User: The target is a DUF4332 domain-containing protein from unclassified Chloroflexota.

Target sequence: MEIVLELVKLSDLARLPGVMGIRARLYYAAGIDSVEKMAGSEPQALLRLTADFVGWTGFEGIPPLPKEVSSTIANARKLPKVVEW

Starting antibody Fv, with heavy (H:) and light (L:) chains each numbered sequentially: VH: QVQLQQSGGGSVKPGGSLKLSCSASGFTDDNYLNSWVRQTPEKRLEWVASMSKSGLTYYPDTVKGRFTISRDTVKNIVYLQMSSLRSEDTAMYYCVRFKTGKDYWGQGTTVTVSS VL: DVLLTQTPLSLPVSLGEQASISCRSSQSLLLSDGNNYLEWYLQKPGQSPKLLIYKASNRLSGVPDRFSGSGSGTDFTLKISRVEAEDLGIYYCFQLLVGPPTFGGGTKLEIK

Computed backbone of the complex, before any changes:
Amino acid sequence: MEIVLELVKLSDLARLPGVMGIRARLYYAAGIDSVEKMAGSEPQALLRLTADFVGWTGFEGIPPLPKEVSSTIANARKLPKVVEW
Amino acid sequence: QVQLQQSGGGSVKPGGSLKLSCSASGFTDDNYLNSWVRQTPEKRLEWVASMSKSGLTYYPDTVKGRFTISRDTVKNIVYLQMSSLRSEDTAMYYCVRFKTGKDYWGQGTTVTVSS
Amino acid sequence: DVLLTQTPLSLPVSLGEQASISCRSSQSLLLSDGNNYLEWYLQKPGQSPKLLIYKASNRLSGVPDRFSGSGSGTDFTLKISRVEAEDLGIYYCFQLLVGPPTFGGGTKLEIK
């Protein structure tokens, strides 16, 4: 079920400090759909990805900031591995 | 006046290669997702490549490894290098600059892949 | 990838009648800024697709007010209040929000 999978992925992202429902949807839409993907991200690459995404979509919010991105990635790398199927 | 002018295209045999070009003029903003979209004979629109403002590239699995999007930022040209072409790649190919509310399409160029 | 399902696939109408085209998205297109990131295109024979509606309900400049878009989240509708001959062609819904750009399968608007 596509809707159930989306909710699971958004809930996974929301485990990260500062990635609330609003921010989780932004990262999910931009293609970062799991804590594992976030943990594997390079900070400058994620910044480019999100800035480009906001640019072409015309999203009226503020893109993730440099310190926010670095902290989010660092927090993703600290979370215990969860074996999920 | 904003314009996307395409060139390239044509007929090739399976396994062949083609390079499409898309020249842009009149744009004052670079916050677009530069893309190639093809239209099949059945009139389905299929995305095949994108490049973001910062140069990130994206491809569907159907063309990944065979198609390459690239650009010349000085000349304002976007390219699609196509290799290992198959009959199912036969389509009208459009270059498109996507930005919500400001999508611009080229005129299209036909690519035919047949024996 | 987001799947956009359009119905109907073919829509025969008489001139002057109302037409209604549905687009359903497999994922929500509503973001936290309150906008629905769905667009509508018309492709007339021999032409490139042309954008009509963006963010679900905003008409581009020059698009007649007989065109209206509505919907939110996953369900969207394009209505044409009085179909004219120049409205004939194939209509596509389109999203650029989630993952790669994706298009609906198209709805051919044609004379009965």
């Amino acid at each position: 079920m596509e809707i159930v999978l989306e909710l699971v992925k958004l809930s996974d992202l929301a485990r990260l400090p500062g990635v609330m429902g609003i921010r989780a949807r932004l990262y999910y839409a931009a293609g970062i759909d799991s804590v594992e993907k976030m943990a594997g991200s390079e900070p400058q690459a994620l910044l480019r990805l999100t800035a480009d995404f906001v640019g072409w979509t015309g999203f009226e919010g503020i893109p993730p900031l440099p310190k926010e991105v670095s902290s989010t990635i660092a927090n993703a790398r600290k979370l215990p591995k969860v074996v999920e199927w | 006046q904003v314009q996307l002018q395409q060139s390239g295209g044509g007929s090739v045999k399976p396994g062949g290669s083609l390079k499409l070009s898309c020249s842009a003029s009149g744009f004052t903003d670079d916050n677009y997702l530069n893309s190639w979209v093809r239209q099949t004979p059945e009139k389905r629109l299929e995305w095949v490549a994108s490049m973001s403002k910062s140069g990130l590239t994206y491809y569907p699995d159907t063309v990944k490894g065979r198609f390459t999007i690239s650009r010349d930022t000085v000349k304002n040209i976007v390219y699609l290098q196509m290799s290992s072409l198959r009959s199912e790649d036969t389509a009208m190919y459009y270059c498109v600059r996507f930005k919500t509310g400001k999508d611009y399409w080229g005129q299209g160029t036909t690519v035919t892949v047949s024996s | 990838d987001v799947l956009l399902t359009q119905t109907p696939l073919s829509l025969p109408v008489s001139l002057g009648e109302q037409a209604s085209i549905s687009c359903r998205s497999s994922q929500s297109l509503l973001l936290s800024d309150g906008n629905n990131y769905l667009e509508w295109y018309l492709q007339k024979p021999g032409q490139s697709p042309k954008l009509l509606i963006y963010k679900a309900s905003n008409r581009l400049s020059g698009v007649p007010d007989r065109f209206s878009g509505s919907g939110s989240g996953t369900d969207f509708t394009l209505k044409i209040s009085r179909v004219e001959a120049e409205d004939l062609g194939i209509y596509y819904c389109f999203q650029l929000l989630v993952g790669p750009p994706t298009f609906g399968g198209g709805t051919k608007l044609e004379i009965k």

Reply: Every structure and binding outcome here is a computational prediction, not a measurement.

User: H:Thr100 hydrogen-bonds to the backbone of target Trp56 and Thr57 and packs against Thr57. How does H:p.Thr100Ala change predicted affinity?

Reply: Predicted affinity falls, and no reliable pose emerges. Alanine lacks threonine's hydroxyl and branch, which probably anchor this loop. The starting design remains the baseline.

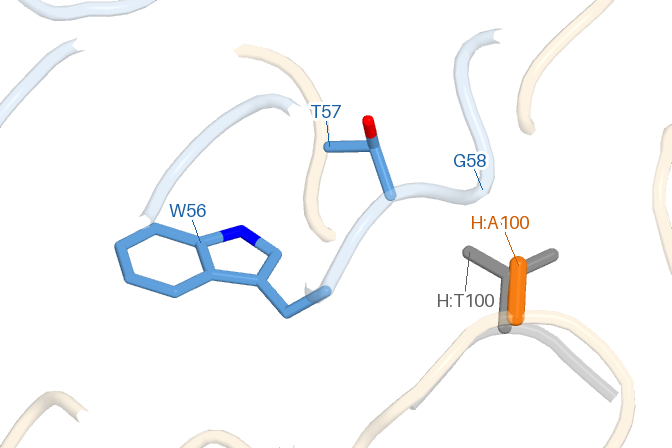
H:p.Thr100Ala beside target Trp56, Thr57 and Gly58, with the old side chain gray, the new one orange and target residues blue. In every panel, a dashed line is a polar contact in that particular model; the discussion ignores those that don't recur across predictions.

User: H:Lys53 grazes target Asp52, H:Leu56 rests on target Leu49, and L:Leu30 brushes target Arg25. Which way, if any, do H:p.Lys53Leu, H:p.Leu56Phe and L:p.Leu30Tyr together move predicted binding?

Reply: Upward, so this mutant becomes the baseline. H:Phe56 packs against both Arg48 and Leu49, while the other two contacts stay marginal. The ring may cover this helix better, but no mutation can take sole credit.

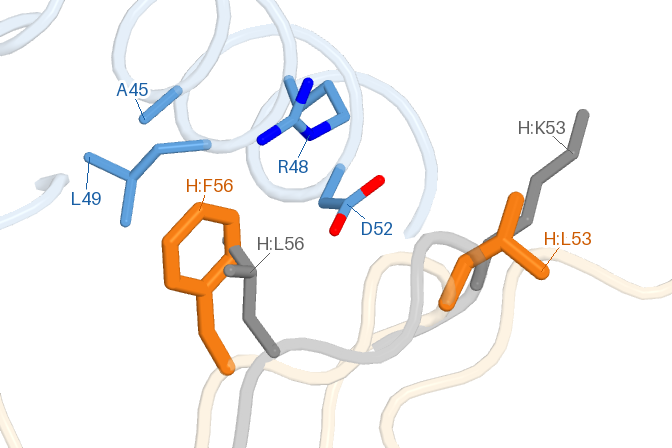
H:p.Leu56Phe and H:p.Lys53Leu near target Ala45, Arg48, Leu49 and Asp52.

User: H:Leu33 packs against target Trp56. Is H:p.Leu33Phe predicted to outperform the baseline?

Reply: No, it underperforms badly, with no dependable pose. Phenylalanine is also hydrophobic, but its rigid ring may not fit beside the tryptophan.

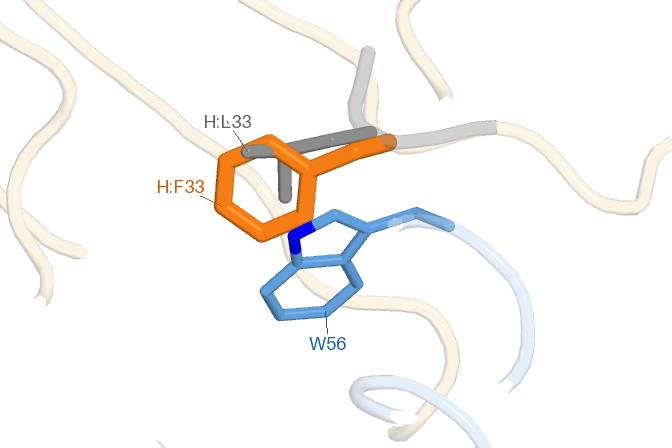
H:p.Leu33Phe, overlaid on the earlier design's pose, beside target Trp56.

User: L:Leu31 contacts target Arg25 and Phe59, L:Tyr37 contacts target Thr57, and L:Leu97 contacts target Ala29 and Phe53. What happens to predicted affinity with L:p.Leu31Arg, L:p.Tyr37Ala and L:p.Leu97Val combined?

Reply: It falls sharply, and the antibody cannot be placed with confidence. A positive charge near Arg25 and two smaller packing side chains could each contribute, but their effects cannot be separated.

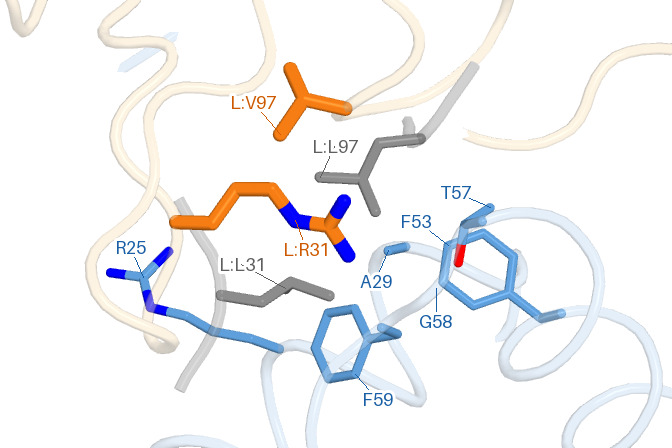
L:p.Leu31Arg and L:p.Leu97Val near target Arg25, Ala29, Phe53 and Phe59.

User: H:Thr57 has no consistent contact with the target. In what direction does H:p.Thr57Ile move modelled binding?

Reply: It stays about where it is, and the baseline stands. Isoleucine makes no lasting contact either, so the added hydrophobic surface presumably goes unused.

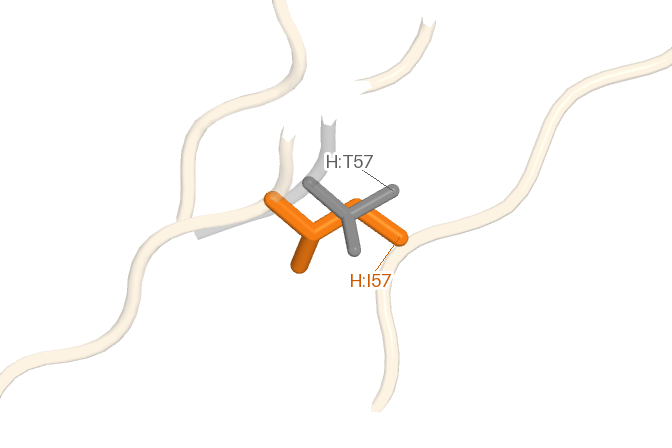
H:p.Thr57Ile, with no target residue close enough to draw.

User: L:Ser32 lies against target Ile22. Does L:p.Ser32Asp beat the baseline in predicted binding?

Reply: No, they perform alike, and the mutation is not kept. Aspartate retains Ile22, reaches target Phe59 and forms a salt bridge with target Arg23, while L:Leu31 picks up target Phe53. The cost of stripping water from the charges may offset these additions.

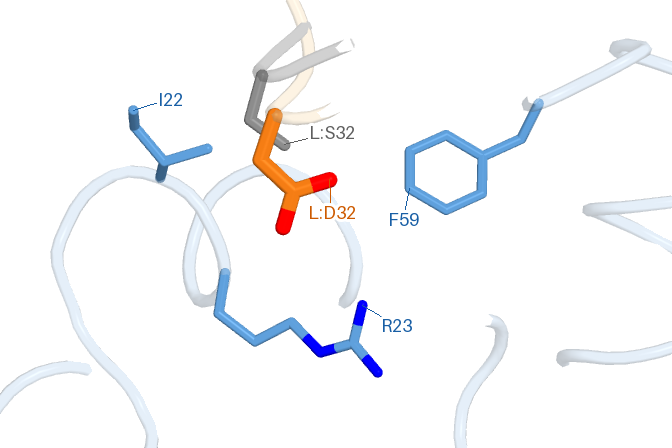
L:p.Ser32Asp with target Ile22, Arg23 and Phe59.

User: H:Phe56 covers target Arg48 and Leu49. Describe the change in predicted affinity from H:p.Phe56Met.

Reply: Predicted affinity falls. Methionine holds no stable contact, suggesting that a flexible chain settles on this helix less well than a flat ring.

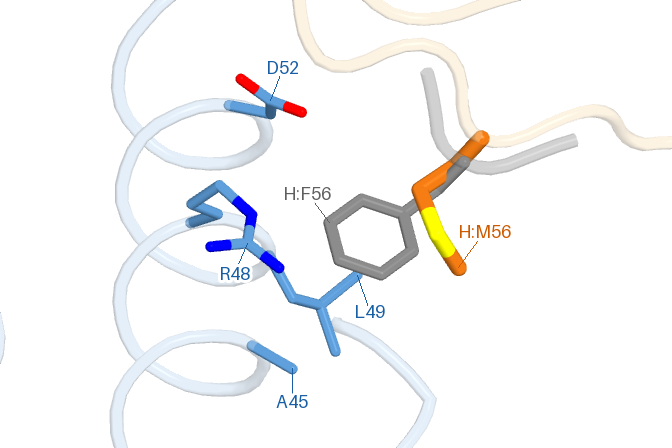
H:p.Phe56Met near target Ala45, Arg48, Leu49 and Asp52.

User: L:Leu31 sits against target Arg25 and Phe59. Which way does L:p.Leu31Val shift predicted binding?

Reply: Downward. Valine keeps Phe59 but loses Arg25. L:Tyr37 also leaves target Thr57, and L:Leu97 leaves target Phe53. Valine is probably too short to span the site, loosening nearby packing.

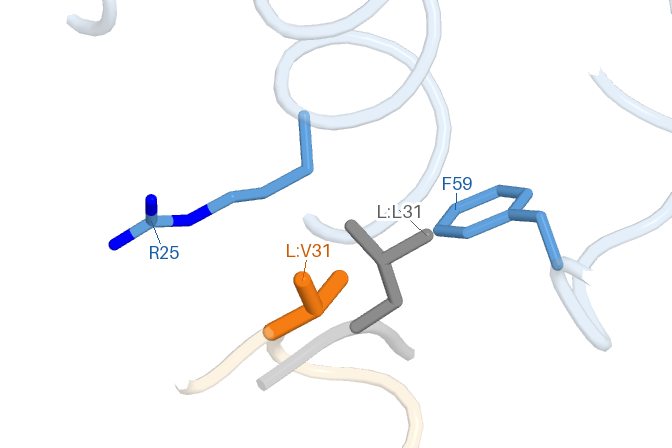
L:p.Leu31Val with target Arg25 and Phe59.

User: H:Ser54 packs against target Arg48 and hydrogen-bonds to target Asp52 through both backbone and side chain. Is H:p.Ser54Thr expected to outperform the baseline?

Reply: No, it does far worse and yields no trustworthy pose. Threonine keeps a hydroxyl, but its extra methyl may crowd the turn or misalign the hydrogen bonds.

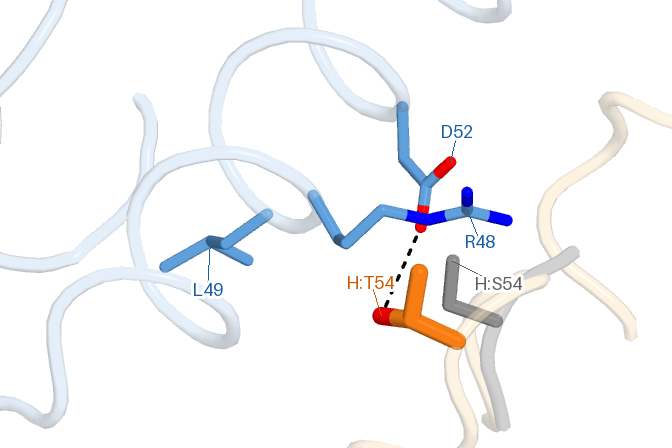
H:p.Ser54Thr near target Arg48, Leu49 and Asp52.

User: At that same serine, with its contacts to target Arg48 and Asp52, how does H:p.Ser54Asp change predicted affinity?

Reply: It falls steeply, again without a reliable pose. Aspartate would replace a hydrogen-bond donor with a negative charge facing Asp52. Both substitutions suggest that this site needs a small, unbranched donor.

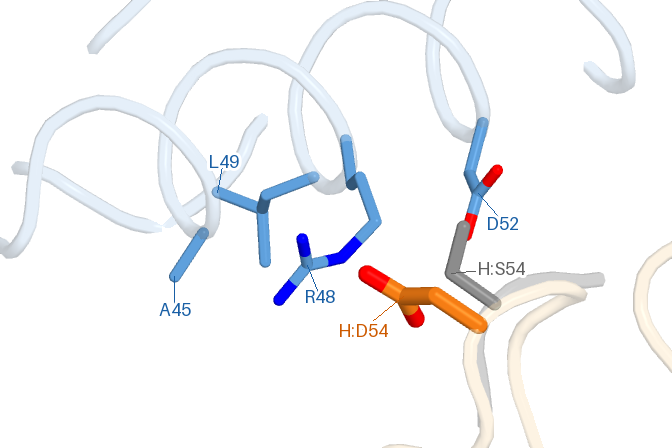
H:p.Ser54Asp, overlaid on the earlier design's pose, near target Ala45, Arg48, Leu49 and Asp52.

User: L:Asp33 touches target Phe59 and Glu60, bonding to the Glu60 backbone while sitting near its negative charge. Where does L:p.Asp33Glu move predicted binding?

Reply: Upward, making this the new baseline, although glutamate has no persistent target contact. L:Ser28 gains a backbone hydrogen bond to target Glu6, L:Tyr30 packs against target Arg25, and L:Gly99 bonds backbone to backbone with target Ala29. L:Asn35 and L:Lys55 lose hydrogen bonds to target Glu60 and Gly58, respectively, and L:Leu97 leaves target Phe53. The longer side chain may let its charge escape Glu60, allowing the light chain to settle differently.

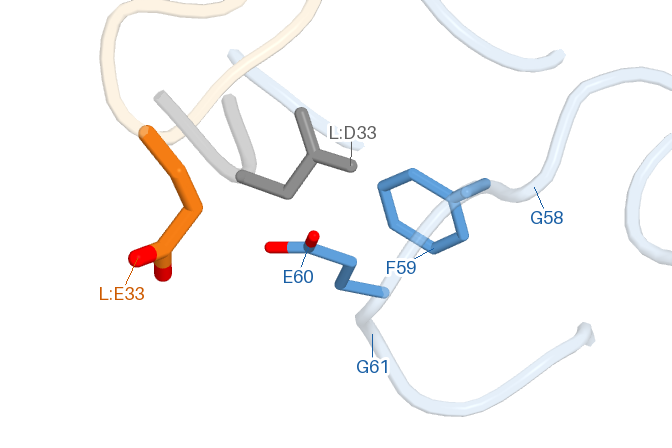
L:p.Asp33Glu near target Gly58, Phe59, Glu60 and Gly61.

User: H:Leu53 skims target Asp52, L:Tyr30 rests on target Arg25, and L:Glu33 has no regular partner. Is the mutant with H:p.Leu53Gly, L:p.Tyr30Leu and L:p.Glu33Asp predicted to outperform the baseline?

Reply: No, it underperforms by a wide margin. H:Gly53 and L:Leu30 only graze their partners, and L:Asp33 returns to target Phe59 and Glu60, restoring the close like charges. Some contacts appear, including H:Tyr58 with target Trp56, but light-chain hydrogen bonds to target Glu6, Tyr28 and Ala29 vanish. Undoing the favorable glutamate mutation likely contributes, though the other two may as well.

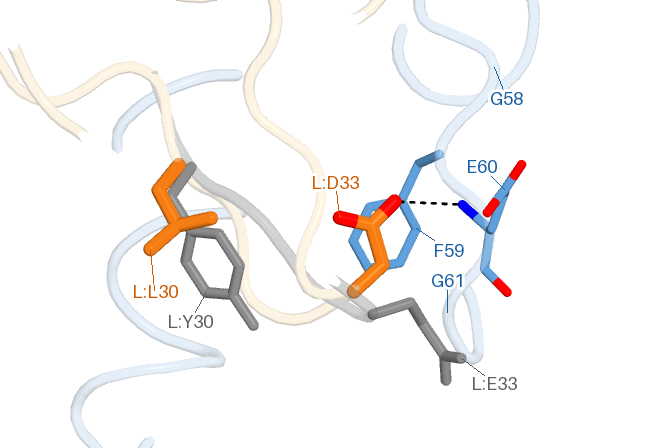
L:p.Glu33Asp and L:p.Tyr30Leu, with the old binder overlaid on the new pose, and target Gly58, Phe59, Glu60 and Gly61.

User: L:Ser28 hydrogen-bonds through its backbone to target Glu6. What does L:p.Ser28Tyr do to predicted affinity?

Reply: Predicted affinity rises, and the mutant becomes the baseline. Tyrosine keeps that bond and packs against target Ile3 and Glu6. L:Val98 gains contact with target Tyr28, and L:Leu97 trades target Ala29 for Thr57. The ring probably helps by covering helix surface that serine cannot reach.

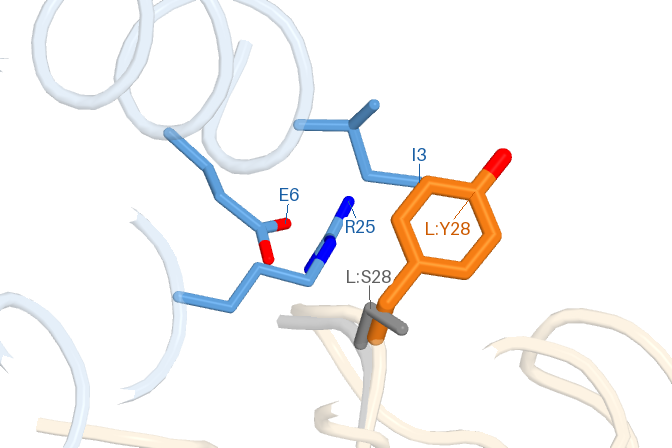
L:p.Ser28Tyr with target Ile3, Glu6 and Arg25.

User: L:Leu31 still contacts target Arg25 and Phe59. In what direction does L:p.Leu31Trp move computed binding?

Reply: Downward. Tryptophan touches target Ile22, Phe59 and Glu60, and L:Tyr37 gains a hydrogen bond to the backbone of target Gly58. Like valine, however, tryptophan loses Arg25. Leucine's fit between Arg25 and Phe59 seems to matter more than bulk.

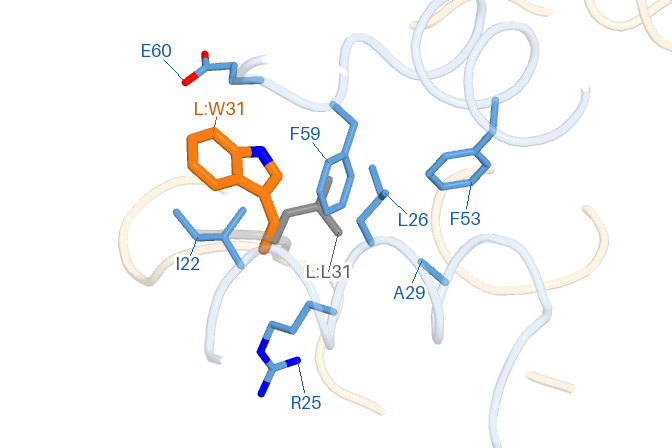
L:p.Leu31Trp near target Ile22, Arg25, Phe59 and Glu60.

User: H:Thr57 still has no stable target contact. Is H:p.Thr57Ile predicted to outperform the present baseline?

Reply: No, they perform alike, so threonine stays. Isoleucine again finds no partner, consistent with a position outside the interface.

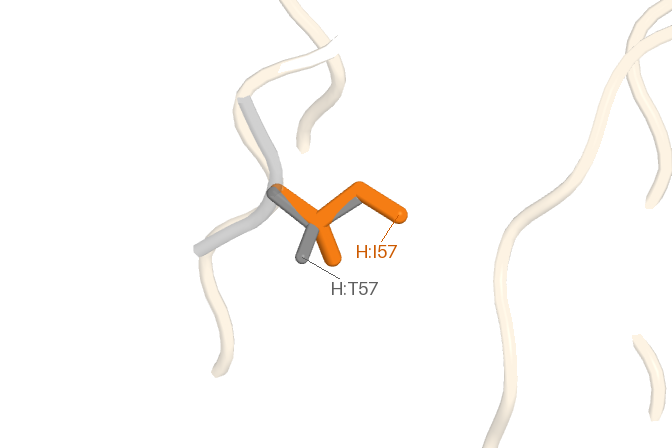
H:p.Thr57Ile, with no target residue within drawing range.

User: L:Leu96 packs against target Trp56, L:Val98 meets target Tyr28 and Ala29, and L:Gly99 bonds to the Ala29 backbone. How do L:p.Leu96Tyr, L:p.Val98Thr and L:p.Gly99Gln together change predicted affinity?

Reply: It falls, so the baseline stands. L:Tyr96 shifts to target Thr57, L:Thr98 loses steady contact, and L:Gln99 gives up the backbone bond and merely brushes Trp56. A few contacts form elsewhere, but H:Thr100 loses its hydrogen bond to target Thr57, and L:Gln27 loses its bond to target Tyr28. The loop probably fits less closely, though no single mutation can be blamed.

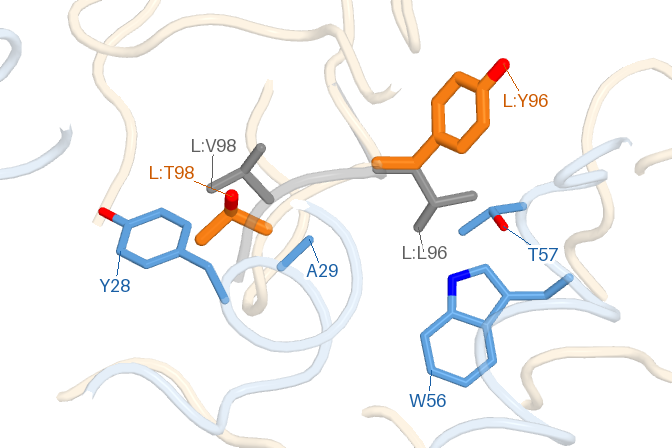
L:p.Leu96Tyr and L:p.Val98Thr near target Tyr28, Ala29, Trp56 and Thr57.

User: Which design comes out best overall?

Reply: The best carries H:p.Lys53Leu, H:p.Leu56Phe, L:p.Ser28Tyr, L:p.Leu30Tyr and L:p.Asp33Glu. It is predicted to bind far better than the starting design, and its interface is modelled with confidence.

Final sequence: VH: QVQLQQSGGGSVKPGGSLKLSCSASGFTDDNYLNSWVRQTPEKRLEWVASMSLSGFTYYPDTVKGRFTISRDTVKNIVYLQMSSLRSEDTAMYYCVRFKTGKDYWGQGTTVTVSS VL: DVLLTQTPLSLPVSLGEQASISCRSSQYLYLSEGNNYLEWYLQKPGQSPKLLIYKASNRLSGVPDRFSGSGSGTDFTLKISRVEAEDLGIYYCFQLLVGPPTFGGGTKLEIK

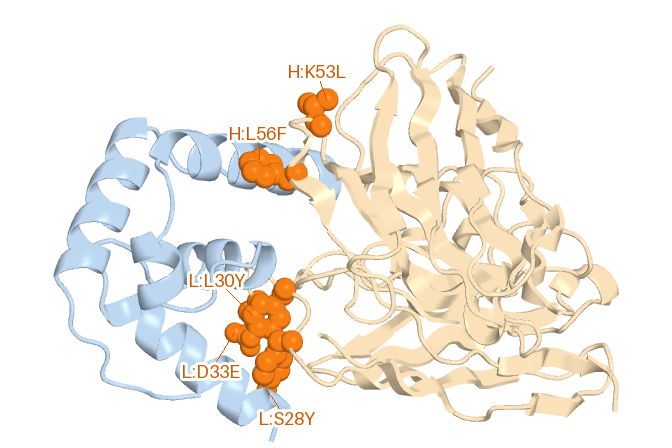
The final complex, with the target pale blue, the binder pale orange and side chains that differ from the start as orange spheres.

User: What does this target want from a binder?

Reply: The predictions favor a close fit around target Asp52, Trp56 and Thr57. H:Ser52 and H:Ser54 supply small hydroxyl side chains for Asp52, H:Thr100 bonds to the target backbone, and H:Leu33, H:Lys99 and L:Leu96 pack around Trp56. L:Leu31 provides a medium-sized hydrophobic bridge between target Arg25 and Phe59. L:Val98 and L:Gly99 sit close against target Ala29, although they are only tested in combination.

At the edges, the predictions favor aromatic rings on helices: H:Phe56 over target Ala45, Arg48 and Leu49, and L:Tyr28 over target Ile3 and Glu6. Near target Glu60, they prefer L:Glu33, which stays clear, to a closely held aspartate.

They disfavor branching or negative charge at H:Ser54, a ring at H:Leu33, alanine at H:Thr100, methionine at H:Phe56, and either shrinking or enlarging L:Leu31. Extra contacts alone, even a salt bridge, do not guarantee better predicted binding.